The target was a peptidase S24/S26A/S26B/S26C domain-containing protein from Alistipes.

Target sequence: MLKESTDATVPHNRIRYWVDVDATAGGITLFDDQVTTKYIDLDIPEFRDCTDAVNLYGDSMLPLYKSGQIIILKEWMESFIDYGNVYLVITKRGNRMVKYLRKGSDAQHVLCVSENKDFDPFEIEKEDILRLYLVKGGISKNTL

Starting nanobody (VHH), numbered sequentially along the chain: EVQLVESGGGLVQAGGSLRLSCVASGIAISILIIAWYRQPPGNERDWVATIFKEEIHYADSVKGRFTVSRDNAKNTLYLQMNSLEPEDTATYYCWDVMNQIWGQGTLVTVSS

Predicted structure:
Amino acid sequence: MLKESTDATVPHNRIRYWVDVDATAGGITLFDDQVTTKYIDLDIPEFRDCTDAVNLYGDSMLPLYKSGQIIILKEWMESFIDYGNVYLVITKRGNRMVKYLRKGSDAQHVLCVSENKDFDPFEIEKEDILRLYLVKGGISKNTL
Amino acid sequence: EVQLVESGGGLVQAGGSLRLSCVASGIAISILIIAWYRQPPGNERDWVATIFKEEIHYADSVKGRFTVSRDNAKNTLYLQMNSLEPEDTATYYCWDVMNQIWGQGTLVTVSS
Repeated sequence: MLKESTDATVPHNRIRYWVDVDATAGGITLFDDQVTTKYIDLDIPEFRDCTDAVNLYGDSMLPLYKSGQIIILKEWMESFIDYGNVYLVITKRGNRMVKYLRKGSDAQHVLCVSENKDFDPFEIEKEDILRLYLVKGGISKNTL
Repeated sequence: EVQLVESGGGLVQAGGSLRLSCVASGIAISILIIAWYRQPPGNERDWVATIFKEEIHYADSVKGRFTVSRDNAKNTLYLQMNSLEPEDTATYYCWDVMNQIWGQGTLVTVSS
């Protein structure tokens, strides 16, 4: 289903960060009025065109993105894929993964490629994609 | 703690019907990408259906027999299961895709 252009009327200076409650006990402070939801609103001027943020899990995008890092997302509203970019991919089966998307073996497939060479590329059918979010950046904490 | 809680499971004869519920707490169900999964005894979890906004997708094995619906006022997702068969026996879970959270599960047993 194509998204209406009216999706662009949502205020883009508010990013919905999908927060794991257990992760907030480890150092992220929430305001009380935001604890009753699974997300908090972020206002990050550099990412005004972005819609969502999530924590990345796993090592498949190392060294570009570290496990636990917050990644900043723009919901991809186009009917085409801008190949060569990093996307958060939501499949119809409810899988969530972060990959480079490249052209697949034919027009019905897309190749999912990890930044980490220890992870093999694989194809998925475009029909299996529910939503794409373009990864626009990340937030990480340096330990030294 | 924010949770998804399934209910409505039980024992039913083949050909019968059940309606399962998944109640969300701490978050509005209307904004979620939610899937139903099931885990047959001794097997891996199998995808059943996904809903996001007006978009609903079903596994081929349940198309035409199972229907997903949502009641935003009750913050509840439903799975209506008709024409049940013994192979539908499983623990049924709801899954919050963006938050990566499983519900506790509800057992459905379909006797022949």

All structures and binding outcomes here were computed, with no measurements behind them.

Step 1 introduced V97E and M98V into CDR3 of the starting design, and predicted binding was far weaker. Val97 had rested against target Ile90 and Gly94, while Met98 had met target Trp18, Leu88 and Ile90 and hydrogen-bonded through its backbone to Arg96. The variant could not be placed reliably. Burying a carboxylate and shortening the methionine could each have been costly. The starting design remained the incumbent.

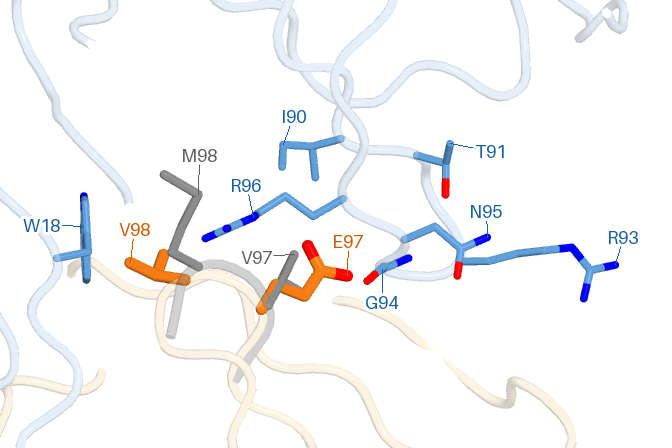
V97E and M98V overlaid on the earlier pose near target Trp18, Ile90 and Gly94, with old side chains gray, new ones orange and target residues blue. In every panel, a dashed line is a polar contact in that particular model; the text goes by what most predictions agree on, which may be fewer bonds.

Step 2 combined G26L and N99K, and the modelled interface improved. In CDR1, Gly26 had shared a backbone hydrogen bond with target Thr37, whereas Leu26 leaned on target Thr36. Lys99 kept the asparagine's contacts with target Trp18 and Lys38 and added a hydrogen bond to the Val19 backbone. Either new interaction might have helped. Both changes were carried into the new incumbent.

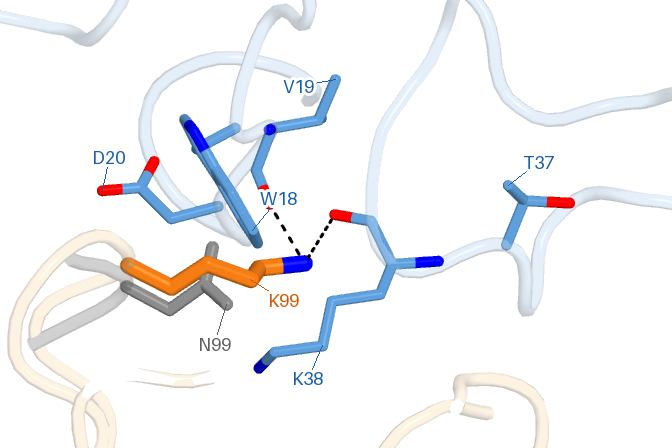
N99K beside target Trp18, Val19 and Lys38.

Step 3, I27R with F52I, was predicted to be damaging. Ile27 had touched target Lys38 and Tyr39; Arg27 instead formed a salt bridge with target Asp20 and a hydrogen bond to the Val19 backbone. In CDR2, Ile52 retained the phenylalanine's contact with target Arg131 and reached Leu130. However, the binder shifted, and its Val2, Leu26 and Leu32 lost contacts, perhaps outweighing the new bonds.

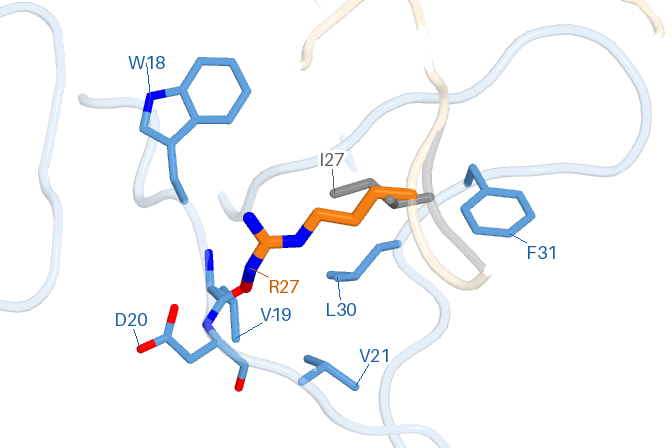
I27R near target Val19 and Asp20, with the old binder overlaid on the new pose.

With L26F and E55W in step 4, the modelled interface deteriorated sharply. Phe26 only grazed target Thr36, Thr37 and Lys38, where leucine had sat against Thr36. Trp55 lay against target Arg131 but gave up the glutamate's salt bridge to it and its contact with Leu130. Leaving that arginine without an acidic partner was a plausible cost.

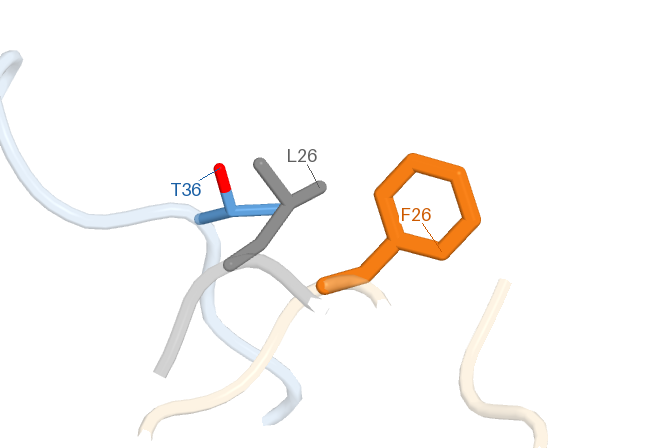
L26F next to target Thr36.

Step 5 tried F52A and M98R, which weakened predicted binding. Ala52 touched target Leu130 in place of Arg131. Arg98 preserved the methionine's interactions with target Trp18 and Arg96 and hydrogen-bonded to Tyr133, but brought its positive charge close to target Arg16. Repulsion there may have contributed, as may the separation of binder Ile33 from target Ile90.

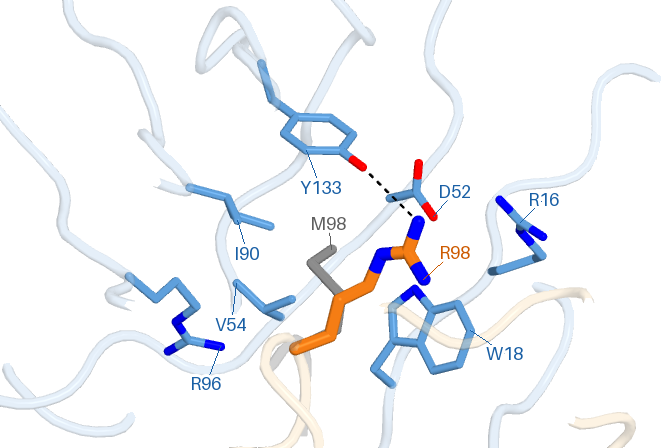
M98R among target Arg16, Trp18, Arg96 and Tyr133.

In step 6, K99N and Q100R were predicted to be tolerated, with no real gain. Restoring Asn99 removed the hydrogen bond to target Val19. Arg100 kept the glutamine's contact with target Arg96, now between like charges, and also reached target Tyr57. Either the Val19 bond mattered little or the added contact offset its loss. The incumbent kept Lys99 and Gln100.

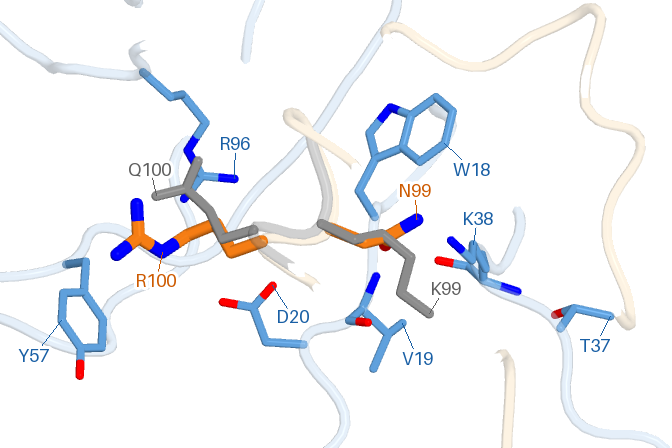
K99N and Q100R with target Trp18, Val19, Tyr57 and Arg96.

Step 7 paired F52D with E55Y and left predicted binding essentially unchanged. Tyr55 found no lasting partner, losing the glutamate's hold on target Leu130 and Arg131. Asp52, replacing a ring that had simply lain against Arg131, took over both the salt bridge and the Leu130 contact. This suggested that the acid could be supplied from either position. Neither change was retained.

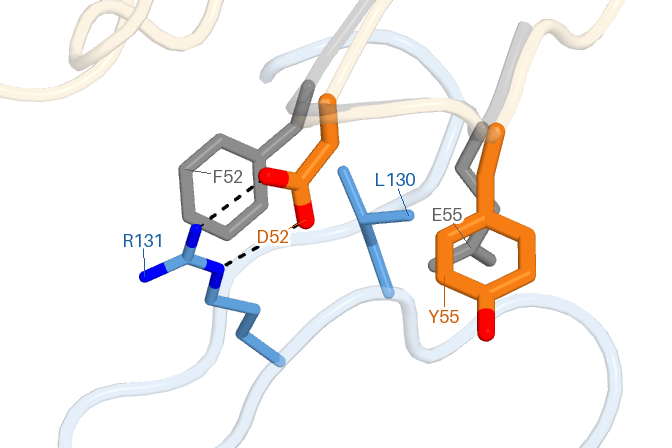
F52D and E55Y facing target Leu130 and Arg131.

L32H and T50V, in step 8, made predicted binding much weaker. Thr50 had hydrogen-bonded to the backbone of target Lys92; valine, similar in size but without a hydroxyl, merely touched that residue. His32 kept the leucine's contact with target Trp18 but not Lys38, and binder Asp96 lost a salt bridge to that lysine. The missing hydroxyl was a likely factor, though its effect was not isolated.

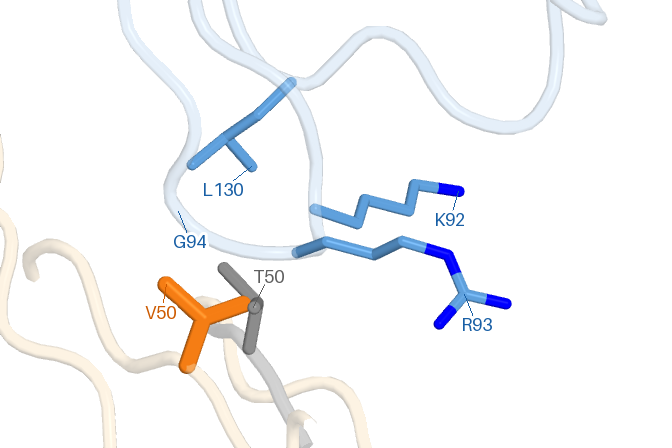
T50V beside target Lys92, Arg93 and Gly94.

Step 9 brought T50I and F52L, a pair predicted to be severely damaging. Ile50 traded the hydrogen bond to target Lys92 for contact with Leu130, while Leu52 stayed against target Arg131 as phenylalanine had. The binder moved, gaining interactions through framework Tyr37 and Trp47 but losing some at Leu26, Ile27 and Leu32. Thr50 may have helped set its orientation.

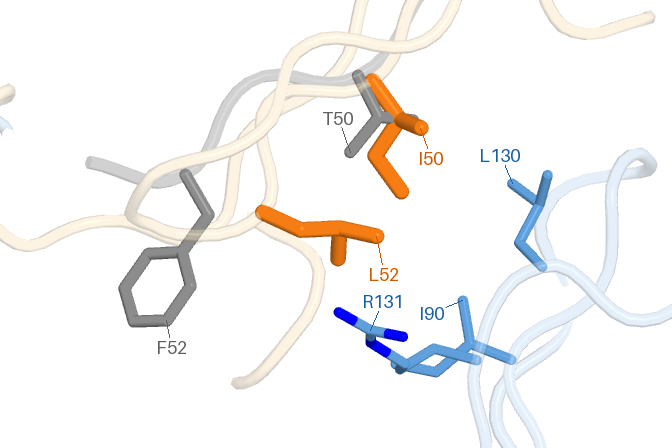
T50I and F52L near target Ile90, Leu130 and Arg131, with the old binder superposed on the new pose.

Step 10 tested L32N and H57K, and the modelled interface deteriorated greatly. Asn32 still met target Trp18 but no longer Lys38. His57 had rested on target Lys92, whereas Lys57 made no stable contact, possibly because the two lysines repelled each other. The pose also altered, drawing binder Val2, Ile27 and Glu55 off target Lys38, Tyr39 and Leu130, respectively.

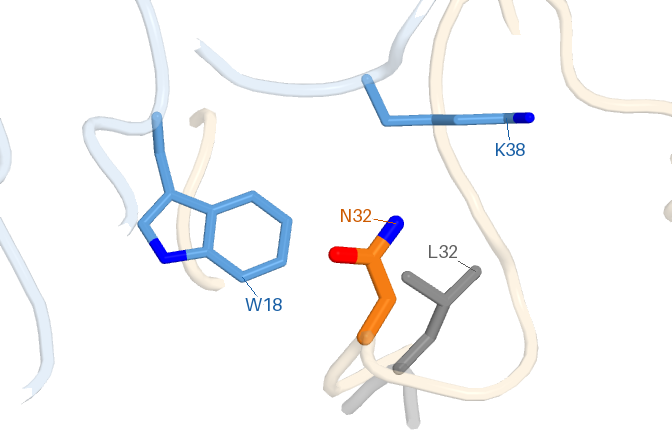
L32N with target Trp18 and Lys38.

After I31F and T50K in step 11, predicted binding was far weaker. Ile31 had fitted against target Trp18 and Tyr39, and Thr50 had bonded to the target's Lys92 backbone. No dependable pose emerged, so explanations stayed tentative: phenylalanine might have crowded the aromatic patch, and lysine would have faced an already positive surface.

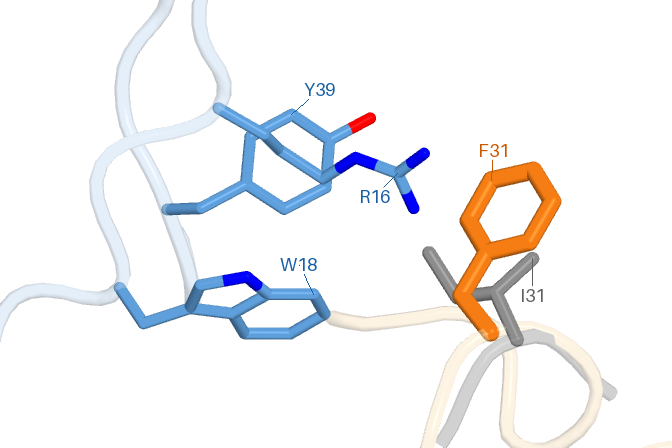
I31F overlaid on the earlier pose beside target Arg16, Trp18 and Tyr39.

Step 12, F52H with K53R, was predicted to be advantageous. His52 kept a ring against target Arg131 and added a hydrogen bond to it. Arg53, like the lysine before it, sat near that arginine's positive charge, but also formed a salt bridge with target Glu75. Better polar pairing probably explained the gain, although neither change could be credited alone. This variant became the incumbent.

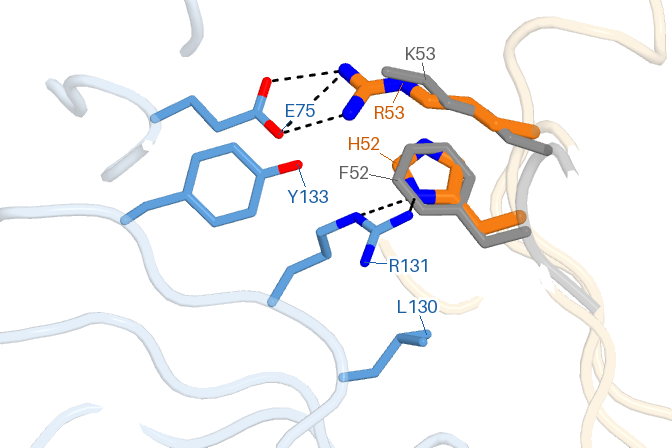
F52H and K53R near target Glu75 and Arg131.

In step 13, T50E and Q100Y caused the modelled interface to deteriorate badly. Tyr100 lay against target Arg96 much as glutamine had. Glu50 gave up the bond to target Lys92, touching Leu130 and pairing with Arg131 instead. The binder repositioned, and its Ile31 and Leu32 left target Trp18. The new salt bridge apparently could not make up for these losses.

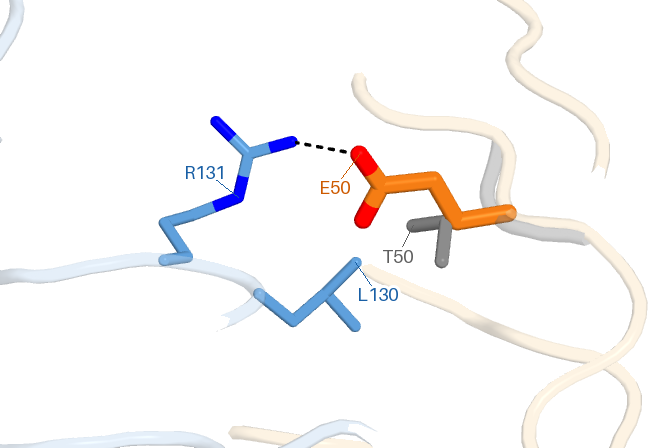
T50E by target Leu130 and Arg131, with the old binder placed on the new pose.

Step 14 made I33N and V97I, and predicted binding became much weaker. Ile33 had covered target Ile90, but Asn33 only brushed target Tyr133. Ile97 kept the valine's contacts with target Ile90 and Gly94, while binder Glu55 lost its salt bridge to target Arg131. Reduced nonpolar cover over Ile90, or extra bulk at position 97, could have been responsible.

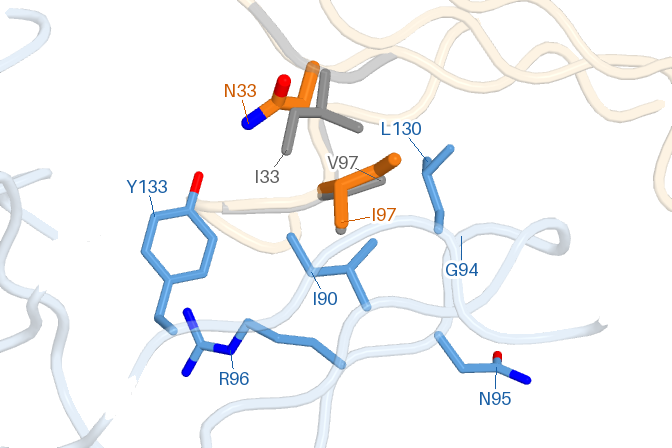
I33N and V97I around target Ile90, Gly94 and Tyr133.

The changes in step 15, L32K and H52I, were predicted to be damaging. Lys32 touched target Trp18 as leucine had. Ile52 met target Leu130 and Arg131 but could not reproduce the histidine's hydrogen bond. That loss may have counted, along with binder Ile33 parting from target Ile90 and binder Met98 from target Tyr133.

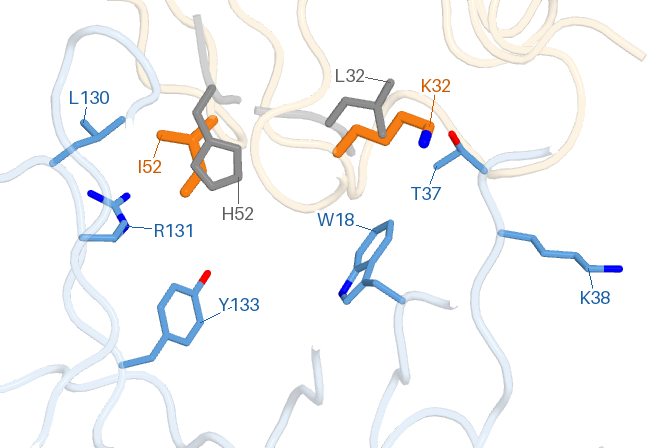
L32K and H52I with target Trp18, Leu130 and Arg131.

Step 16 installed L32W and H52W, giving weaker predicted binding. Trp32 found no partner beyond the leucine's, target Trp18. Trp52 spread over target Leu130 and Arg131, but that arginine lost both its hydrogen bond from position 52 and its salt bridge with binder Glu55. Bulk seemed a poor substitute for those polar interactions.

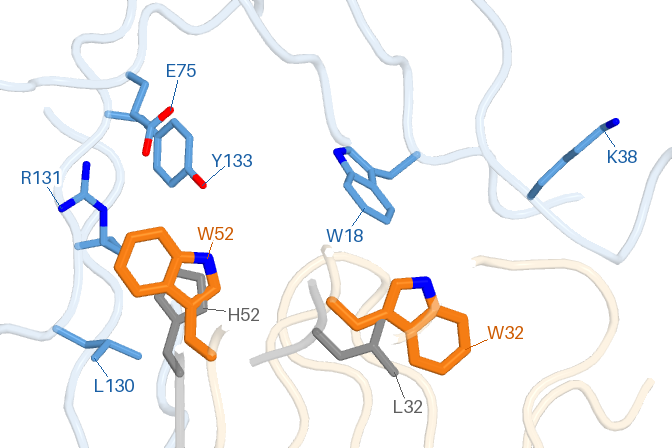
L32W and H52W near target Trp18, Leu130 and Arg131.

With I27T and L32G in step 17, the modelled interface improved. Ile27 had contacted target Trp18, Lys38 and Tyr39, yet Thr27 scarcely reached Lys38, and Gly32 kept little of the leucine's contact with Trp18. These losses did not explain the gain. Elsewhere, binder Val97, Lys99 and Ile101 gained contacts with target Arg96, Val19 and Asp20, respectively, so a slimmer CDR1 may have let CDR3 settle closer. Binder Trp47, however, lost its hydrogen bond to target Lys92. Both changes were kept.

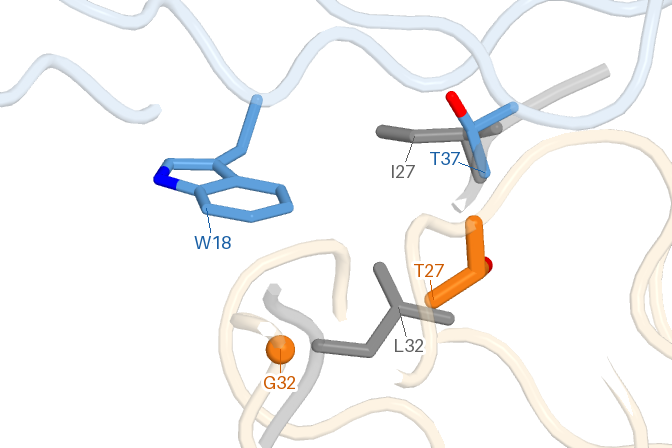
I27T and L32G near target Trp18 and Thr37, with the old binder overlaid on the new pose.

That incumbent was the best design overall. It carried G26L, I27T, L32G, F52H, K53R and N99K, its interface was modelled with confidence, and its predicted binding was far stronger than at the start.

Final sequence: EVQLVESGGGLVQAGGSLRLSCVASLTAISIGIIAWYRQPPGNERDWVATIHREEIHYADSVKGRFTVSRDNAKNTLYLQMNSLEPEDTATYYCWDVMKQIWGQGTLVTVSS

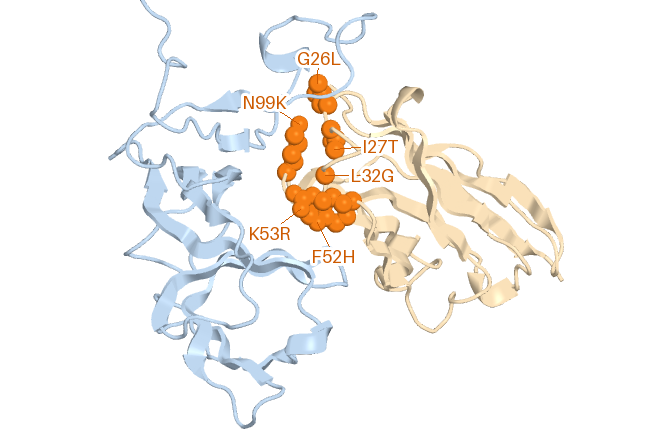
The final complex, with the target pale blue, the binder pale orange and side chains that differ from the start shown as orange spheres.

The predictions favored a binder with moderately sized nonpolar side chains on the target's hydrophobic patches: Ile31 on target Trp18 and Tyr39, Ile33 and Val97 on target Ile90, and Met98 among target Trp18, Val54, Leu88 and Tyr133. Beside these, binder Thr50, Tyr37 and Trp95 hydrogen-bonded to the target backbone at Lys92, Arg93 and Gly94, with binder Trp47 and His57 lying alongside. Every variant that replaced Thr50 fared far worse, pointing to a small hydroxyl side chain there.

Around target Arg131, the favored arrangement was polar: a hydrogen-bonding histidine at binder position 52, an acid at 55, and an arginine at 53 reaching target Glu75. Moving the acid to 52 was tolerated when it replaced phenylalanine. Small residues at 27 and 32 were favored together, as were Leu26 and Lys99.

Because changes came in pairs, the lessons for single positions remained inferences. On that footing, the predictions argued against charges at 97 or 98, a polar residue at 33, lysine at 57, aliphatic residues or tryptophan at 52, and large aromatics at 26, 31 or 32. New salt bridges brought no net predicted benefit when the binder also shifted away from its established contacts.